Nanobody substitutions against a Curvibacter surface-adhesin protein E-like domain

The target is a surface-adhesin protein E-like domain-containing protein from Curvibacter: MHLKKICLATVLVAASTGALAEWFKVSEGEADGGYRIYLDPKSVRKTASKAKVWTMTDYTEYQSTPGGVQYKSILAQHEYDCKEGIWRTVLLTAYRQGMLDGRVVHTEKEPSSWAPVIPDTSADVKFKLVCKYL

The starting nanobody, numbered sequentially along the chain, was: QVQLVESGGGLVQPGGSLRLSCAASGSTFRFPLMGWYRQAPGEQRESVASMRINGRTDYADSVKGRFTISRDNAKNTVALQMNSLKPEDTAVYYCHAVSLRGRSIKDYWGQGTQVTVSS

Modelled complex:
């Protein structure tokens, strides 16, 4: 199953090399048994007032979807509008094991609605890093 | 506690070169941004050059083509190679770094090193 998405884009290995990212930890917490959130600074792409970045959430314990499918890490591409202070998730992929390991158990390809960046949240930290310091 | 320690300032003739260096001592932090500011007497402090942890750089228009910023992310050091120096480059140069501490983004500044370009 591990060959479904990654191998496609440009053959085998190149397209799915998100696992080679240099993950920069931006937050962590105790909810859900513990989690760590990372972003990949080299994945930042800016166009006009907007910026995209790849992020990863790594859980200590298995998480469950409403349908009972277990996952332990999430890869997501976020898009920020650095002028308007809003953001959305463009692509989300859940993995069975930590650190984007194991099989893909869910993919959401539809971008979410834009939402405001709320001050003093982990989203605000990521927004500032992406828009101002990366 | 993070301390930024600059070195490499001094007196140089117009057209000369200097290399400034800065190290973040006592730190295990990673710095999304490191760079250099300068301040001449009676002027506001201005950004000269910056380099992000991902390699992206910015330069003040007045120094483009003459100054080159570089950094070593593993050692938390940043350097500024200054070529073709002019009298208007005379200033105190400050090392600057940005790090994440909890959900706060914090700026760190060095004590400054004097660069004087004079005949």
């Amino acid at each position: 199953m591990h060959l479904k998405k990654i191998c496609l884009a440009t053959v085998l290995v190149a397209a799915s090399t998100g696992a080679l990212a240099e993950w920069f930890k931006v937050s962590e917490g105790e909810a859900d048994g513990g989690y760590r959130i990372y972003l990949d600074p080299k994945s930042v792409r800016k166009t006009a007032s907007k910026a995209k970045v790849w992020t990863m959430t790594d859980y200590t314990e298995y998480q469950s979807t409403p349908g009972g499918v277990q996952y332990k890490s999430i890869l997501a591409q976020h898009e920020y509008d650095c002028k308007e202070g809003i953001w959305r998730t463009v692509l989300l992929t859940a993995y069975r094991q930590g650190m984007l390991d194991g099989r893909v158990v869910h993919t959401e390809k539809e971008p979410s609605s834009w939402a405001p960046v709320i001050p003093d949240t982990s989203a605000d930290v990521k927004f500032k890093l992406v828009c101002k310091y990366l | 506690q993070v301390q930024l320690v600059e070195s490499g300032g001094g007196l140089v003739q117009p057209g000369g070169s200097l290399r400034l260096s800065c190290a973040a001592s006592g730190s295990t932090f990673r710095f999304p941004l490191m760079g250099w500011y300068r301040q001449a007497p009676g002027e506001q402090r201005e950004s000269v050059a910056s380099m992000r942890i991902n390699g992206r750089t910015d330069y003040a228009d007045s120094v483009k083509g003459r100054f080159t910023i570089s950094r070593d992310n593993a050692k938390n050091t940043v350097a500024l190679q200054m070529n073709s120096l002019k009298p208007e480059d005379t200033a105190v140069y400050y090392c600057h770094a940005v790090s994440l501490r909890g959900r706060s983004i914090k700026d760190y500044w060095g004590q400054g090193t004097q660069v004087t370009v004079s005949s």

Every structure and binding effect here was computed, not measured.

Round 1 made p.Leu33Pro in the binder's CDR1, where leucine rested against Tyr133 on a target helix. Predicted binding was much weaker. The complex could not be modelled reliably, perhaps because proline restricts the backbone and removes an amide hydrogen.

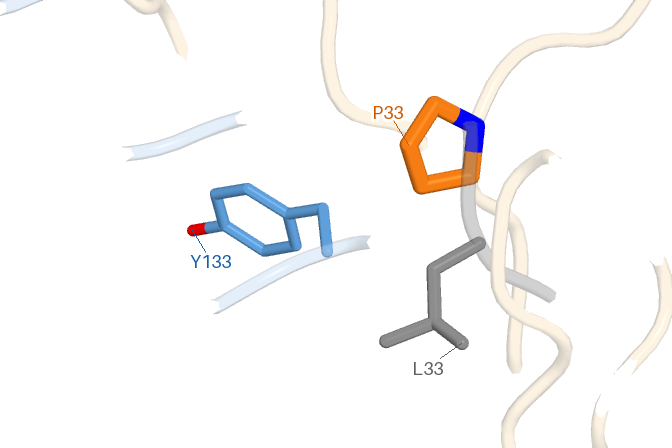
p.Leu33Pro beside target Tyr133, with the old side chain gray, the new one orange and target residues blue. Dashes in these pictures mark polar contacts in a single prediction; the text goes by what most predictions agree on, which may be fewer bonds.

Round 2 combined p.Arg30Asp, p.Pro32Arg and p.Leu100Trp. Arg30 had touched target Phe24 and hydrogen-bonded to the Trp23 backbone, Pro32 met target Phe24 and Leu129, and Leu100 in CDR3 met target Val26 and Val125. Predicted binding fell sharply, leaving no dependable pose. Charge or extra bulk on this nonpolar surface could each have been responsible.

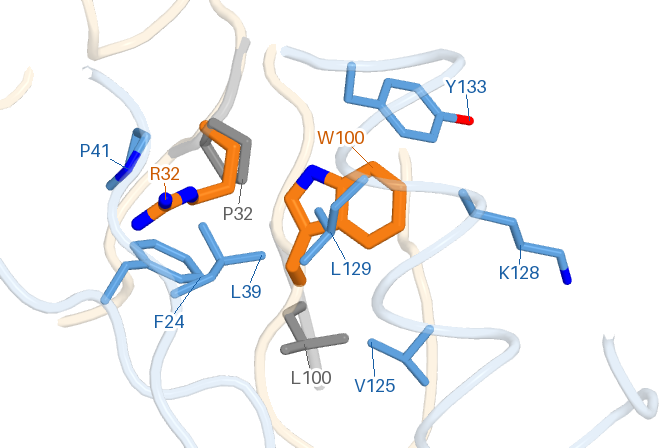
p.Leu100Trp and p.Pro32Arg, overlaid on the earlier pose, near target Phe24, Val125 and Leu129.

Round 3 tried p.Arg30Glu, p.Pro32Ala and p.Leu33Ile, altering the CDR1 residues facing target Trp23, Phe24, Leu129 and Tyr133. This variant was predicted to bind far more weakly. Its placement was uncertain, and the three effects could not be separated.

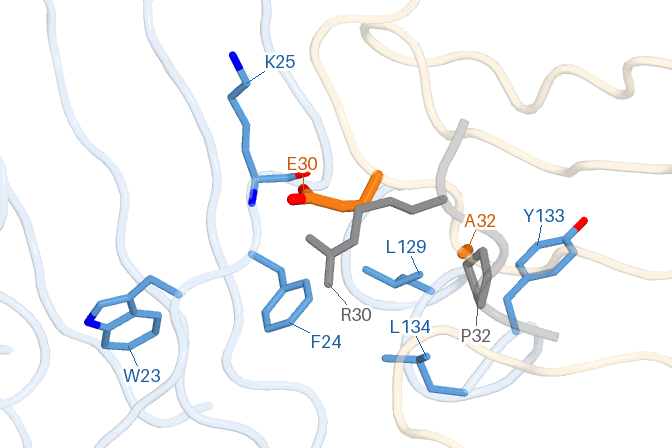
p.Arg30Glu and p.Pro32Ala near target Trp23, Phe24 and Leu129.

Round 4 tested p.Leu100Tyr alone, replacing the leucine against target Val26 and Val125. Predicted binding was much weaker, with no trustworthy pose. A large aromatic ring may not fit there, which would also be consistent with the tryptophan in round 2.

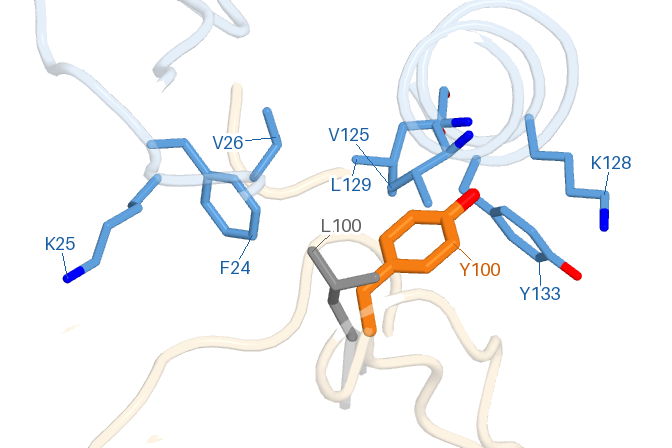
p.Leu100Tyr, overlaid on the earlier pose, near target Val26 and Val125.

Round 5 made p.Pro32Trp, where proline touched target Phe24 and Leu129. Predicted binding was stronger, and this became the current lead. Tryptophan kept both contacts and added target Val26, Pro41 and Leu134, although binder Arg103 lost target Thr121. The broad indole ring probably covered a hydrophobic patch between strand and helices that proline had only partly reached.

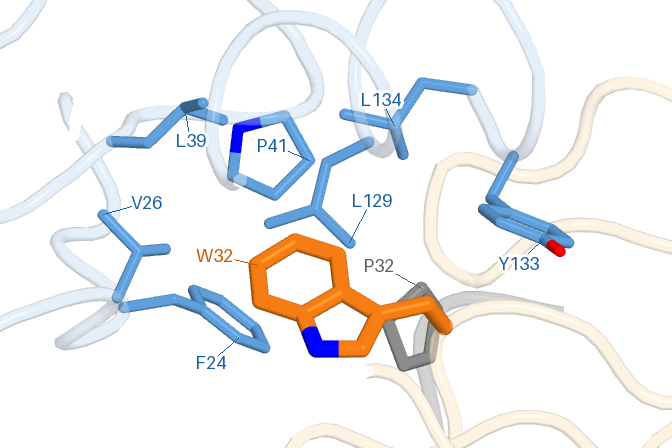
p.Pro32Trp among target Phe24, Val26, Pro41, Leu129 and Leu134.

Round 6 introduced p.Ile105Leu in CDR3, where isoleucine now lay against target Lys128 and Tyr133. Predicted binding was essentially unchanged, so the current lead stayed. Leucine also reached target Leu129, but exchanging these similar hydrophobic side chains apparently mattered little here.

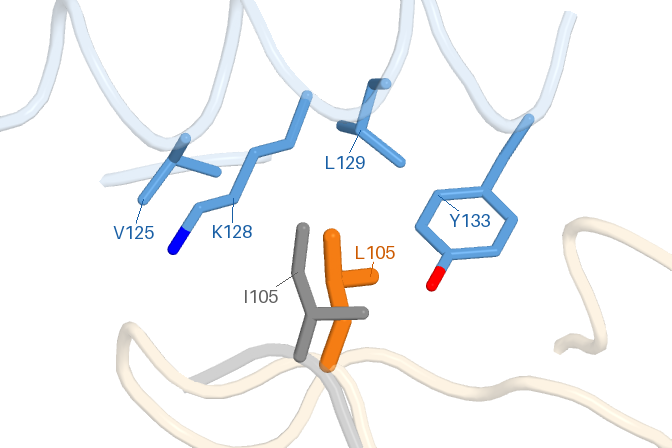
p.Ile105Leu beside target Lys128, Leu129 and Tyr133.

Round 7 grouped p.Arg30Val, p.Leu33Ala and p.Ile105Leu. Arg30 had touched target Phe24, Leu33 target Tyr133, and Ile105 target Lys128 and Tyr133. The set gave much weaker predicted binding. Val30 kept its contact and Leu105 added target Leu129, but Ala33 had no consistent partner. Since p.Ile105Leu alone was neutral, the CDR1 changes probably contributed, at least in this background.

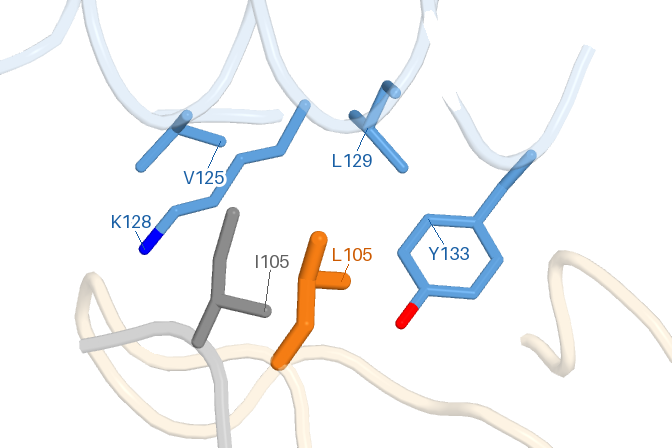
p.Ile105Leu near target Val125, Lys128, Leu129 and Tyr133.

Round 8 applied p.Arg30Ser, p.Trp32Pro and p.Arg103Leu. The arginines had touched target Phe24 and Val125 respectively, while Trp32 spanned the hydrophobic patch. Predicted binding became far weaker, and the binder's position was unresolved. Undoing round 5 likely explained part of the drop.

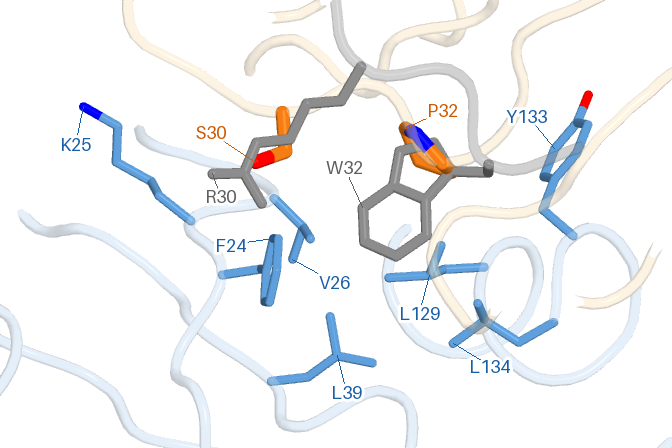
p.Trp32Pro and p.Arg30Ser near target Phe24, Val26 and Leu129.

Round 9 brought p.Asn54Tyr and p.Arg56Glu in CDR2, plus p.Arg103Ile. Asn54 had hydrogen-bonded to the target's Pro41 backbone and touched Pro41 and Lys42, Arg56 sat near the like-charged target Lys46, and Arg103 met target Val125. Much weaker binding was predicted, without a credible pose. Losing the asparagine's hydrogen bond may have outweighed any benefit of placing an acid near the lysine.

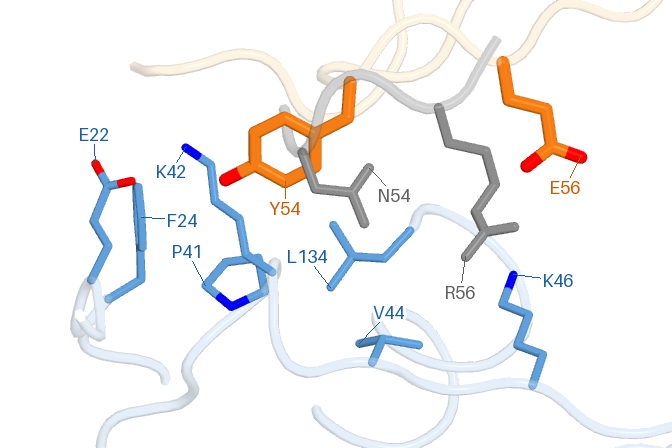
p.Asn54Tyr and p.Arg56Glu near target Pro41, Lys42 and Lys46.

Round 10 replaced three arginines through p.Arg30Val, p.Arg52Gly and p.Arg103Asn. Arg30 had touched target Phe24 and Arg103 target Val125, while Arg52 met target Tyr133 and Leu134 and hydrogen-bonded to the latter's backbone. Predicted binding strengthened, making this the current lead.

Val30 stayed on target Phe24, and Gly52 only grazed its former partners. Asn103 met the target's strand at Ser27 and hydrogen-bonded to the Glu28 backbone. Binder Asn54 gained target Leu134, and target Val125 passed from binder Leu100 to Ile105. The new hydrogen bond or reduced crowding may have helped, but no substitution was isolated.

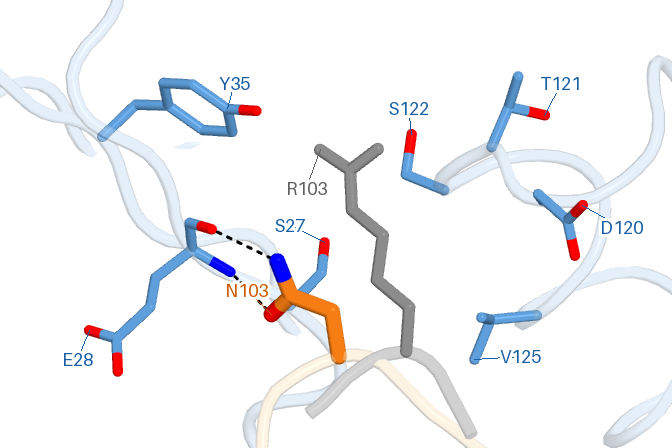
p.Arg103Asn near target Ser27, Glu28 and Val125.

Round 11 combined p.Trp32Pro, p.Asn103Leu and p.Ile105Phe. Trp32 had covered the patch, now including target Leu39, Asn103 held target Ser27 and Glu28, and Ile105 met target Val125, Lys128 and Tyr133. Predicted binding was far weaker.

The pose shifted, with Pro32 touching only target Leu129, Leu103 moving to target Thr121 and Val125, and Phe105 losing target Val125. Binder Asn54 also lost its hydrogen bond. New CDR1 contacts with target Lys25, including a backbone hydrogen bond, apparently could not compensate.

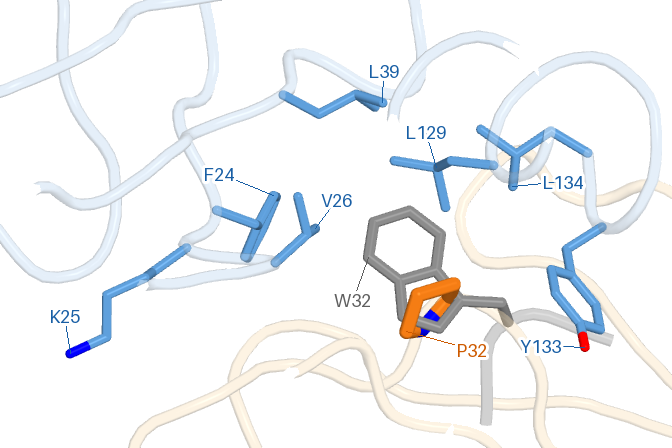
p.Trp32Pro near target Phe24, Val26, Leu39 and Leu129.

Round 12 made p.Ser99Gly at a CDR3 position with no lasting target contact. Predicted binding hardly moved, and the current lead was retained. Glycine found no partner either, suggesting that this side chain contributed little.

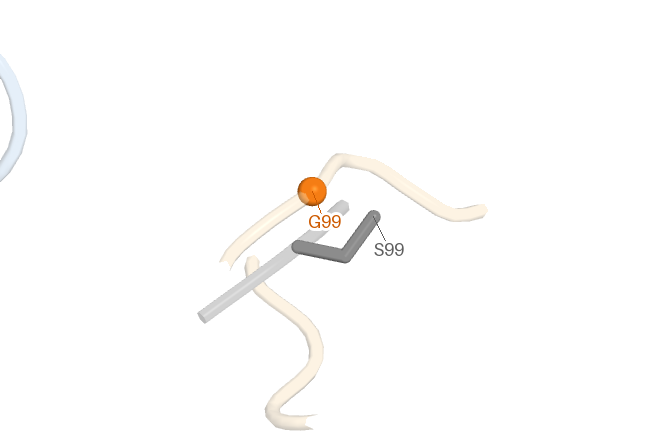
p.Ser99Gly, with no target residue close enough to draw.

Round 13 tried p.Leu33Phe, p.Arg56Lys and p.Ile105Val. Leu33 had touched target Tyr133, Arg56 touched target Leu134 and bonded to its backbone, and Ile105 met target Val125, Lys128 and Tyr133. Predicted binding stayed about level, so none was kept. Phe33 retained its contact, but Lys56 lost the hydrogen bond and Val105 lost target Val125. Binder Asn103 left the strand, while Leu100 gained target Val125 and Leu129, possibly offsetting those losses.

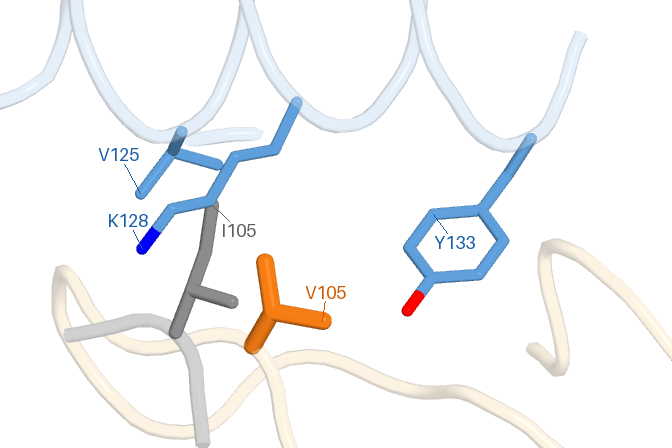
p.Ile105Val beside target Val125, Lys128 and Tyr133.

Round 14 combined p.Phe29Ser, p.Leu33Ala and p.Ile105Leu. Phe29 in CDR1 had no regular partner, Leu33 touched target Tyr133, and Ile105 met target Val125, Lys128 and Tyr133. Stronger binding was predicted, and the variant took over as the current lead.

Ser29 remained unengaged, Ala33 touched target Tyr133, and Leu105 traded that tyrosine for target Leu129. Binder Arg56 gained a hydrogen bond to the target's Lys132 backbone. All three round 7 substitutions were now present, so their effect seemed to depend on positions 29, 52 or 103. Smaller side chains may have let the binder settle differently against the helix.

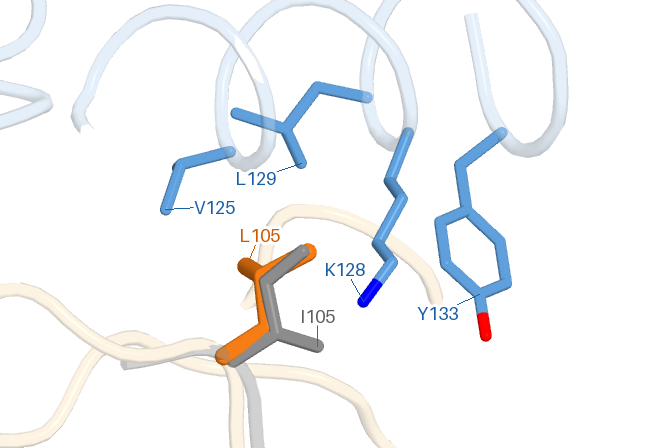
p.Ile105Leu among target Val125, Lys128, Leu129 and Tyr133.

Round 15 introduced p.Arg56Tyr, p.Asp58Glu and p.Leu105Ile. Arg56, near target Lys46, had bonded to the backbone of target Lys132, Tyr133 and Leu134. Asp58 brushed target Lys132, and Leu105 met target Val125, Lys128 and Leu129. Predicted binding was comparable, leaving the current lead in place.

Tyr56 lay against target Lys46 and Leu134, Glu58 had no stable contact, Ile105 kept only target Lys128, and binder His96 gained target Tyr133. Relief of charge repulsion may have balanced the lost hydrogen bonds.

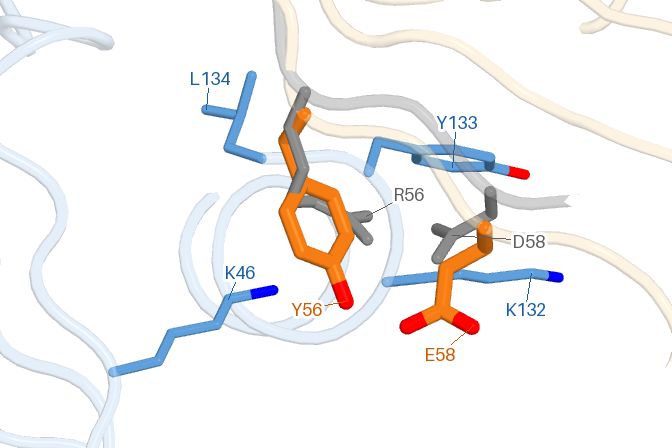
p.Arg56Tyr and p.Asp58Glu near target Lys46, Lys132 and Leu134.

Round 16 tested p.Leu105Phe alone, replacing the leucine against target Val125, Lys128 and Leu129. Predicted binding was weaker. Phenylalanine kept those contacts and added target Tyr133, and binder Leu100 and Asn103 reached target Val125. However, Trp32 lost target Leu39, and Asn103 lost target Ser27 and its Glu28 hydrogen bond. The bulkier ring probably displaced its neighbours from more useful contacts.

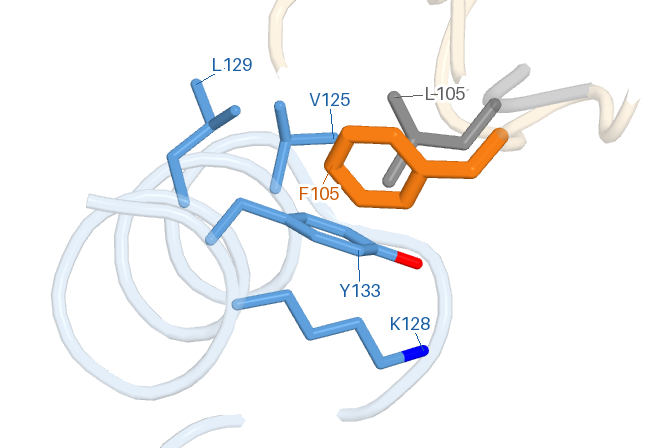
p.Leu105Phe, with the old binder overlaid on the new pose, beside target Val125, Lys128, Leu129 and Tyr133.

Round 17 made p.Gly52Pro, p.Asn54Arg and p.Leu105Gly. Gly52 had skimmed target Tyr133 and Leu134, Asn54 bonded to the target's Pro41 backbone and touched Lys42 and Leu134, and Leu105 lay along the helix. Predicted binding weakened greatly, and no convincing pose emerged. A stiffened CDR2, a positive charge beside target Lys42 and lost hydrophobic contact were all plausible causes.

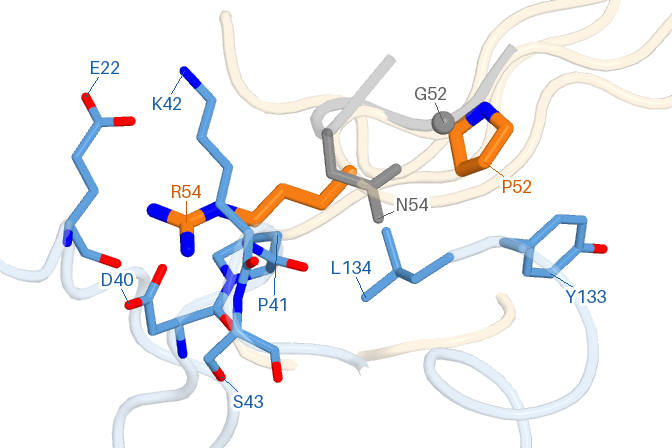
p.Gly52Pro and p.Asn54Arg, overlaid on the earlier pose, near target Pro41, Lys42 and Leu134.

The best design overall came from round 14, with a confidently modelled interface and much stronger predicted binding than the start. It carried p.Phe29Ser, p.Arg30Val, p.Pro32Trp, p.Leu33Ala, p.Arg52Gly, p.Arg103Asn and p.Ile105Leu.

Its sequence was: QVQLVESGGGLVQPGGSLRLSCAASGSTSVFWAMGWYRQAPGEQRESVASMGINGRTDYADSVKGRFTISRDNAKNTVALQMNSLKPEDTAVYYCHAVSLRGNSLKDYWGQGTQVTVSS

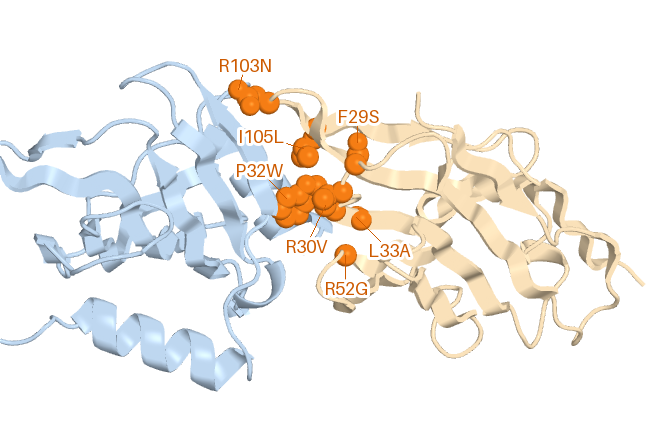
The final complex, with the target pale blue, the binder pale orange and side chains that differ from the start as orange spheres.

For this target, the predictions most clearly favored tryptophan at binder position 32, covering target Phe24, Val26, Leu39, Pro41, Leu129 and Leu134. Around it they favored aliphatic side chains, with binder Leu100 on target Val26 and Leu105 along the helix. Binder Val30 and Ile53 met target Phe24, while Ala33 and Val98 met target Tyr133.

At the edges, the favored design bonded to the target's backbone through binder Asn54 at Pro41, Asn103 at Glu28, and Arg56 at Lys132 to Leu134. Positions 56 and 103 could lose these bonds in some combinations without a net predicted cost. The predictions argued against proline at 33, tyrosine at 100 and phenylalanine at 105. Less directly, they discouraged replacing Asn54 or putting an acid at 30, which were only tried alongside other substitutions.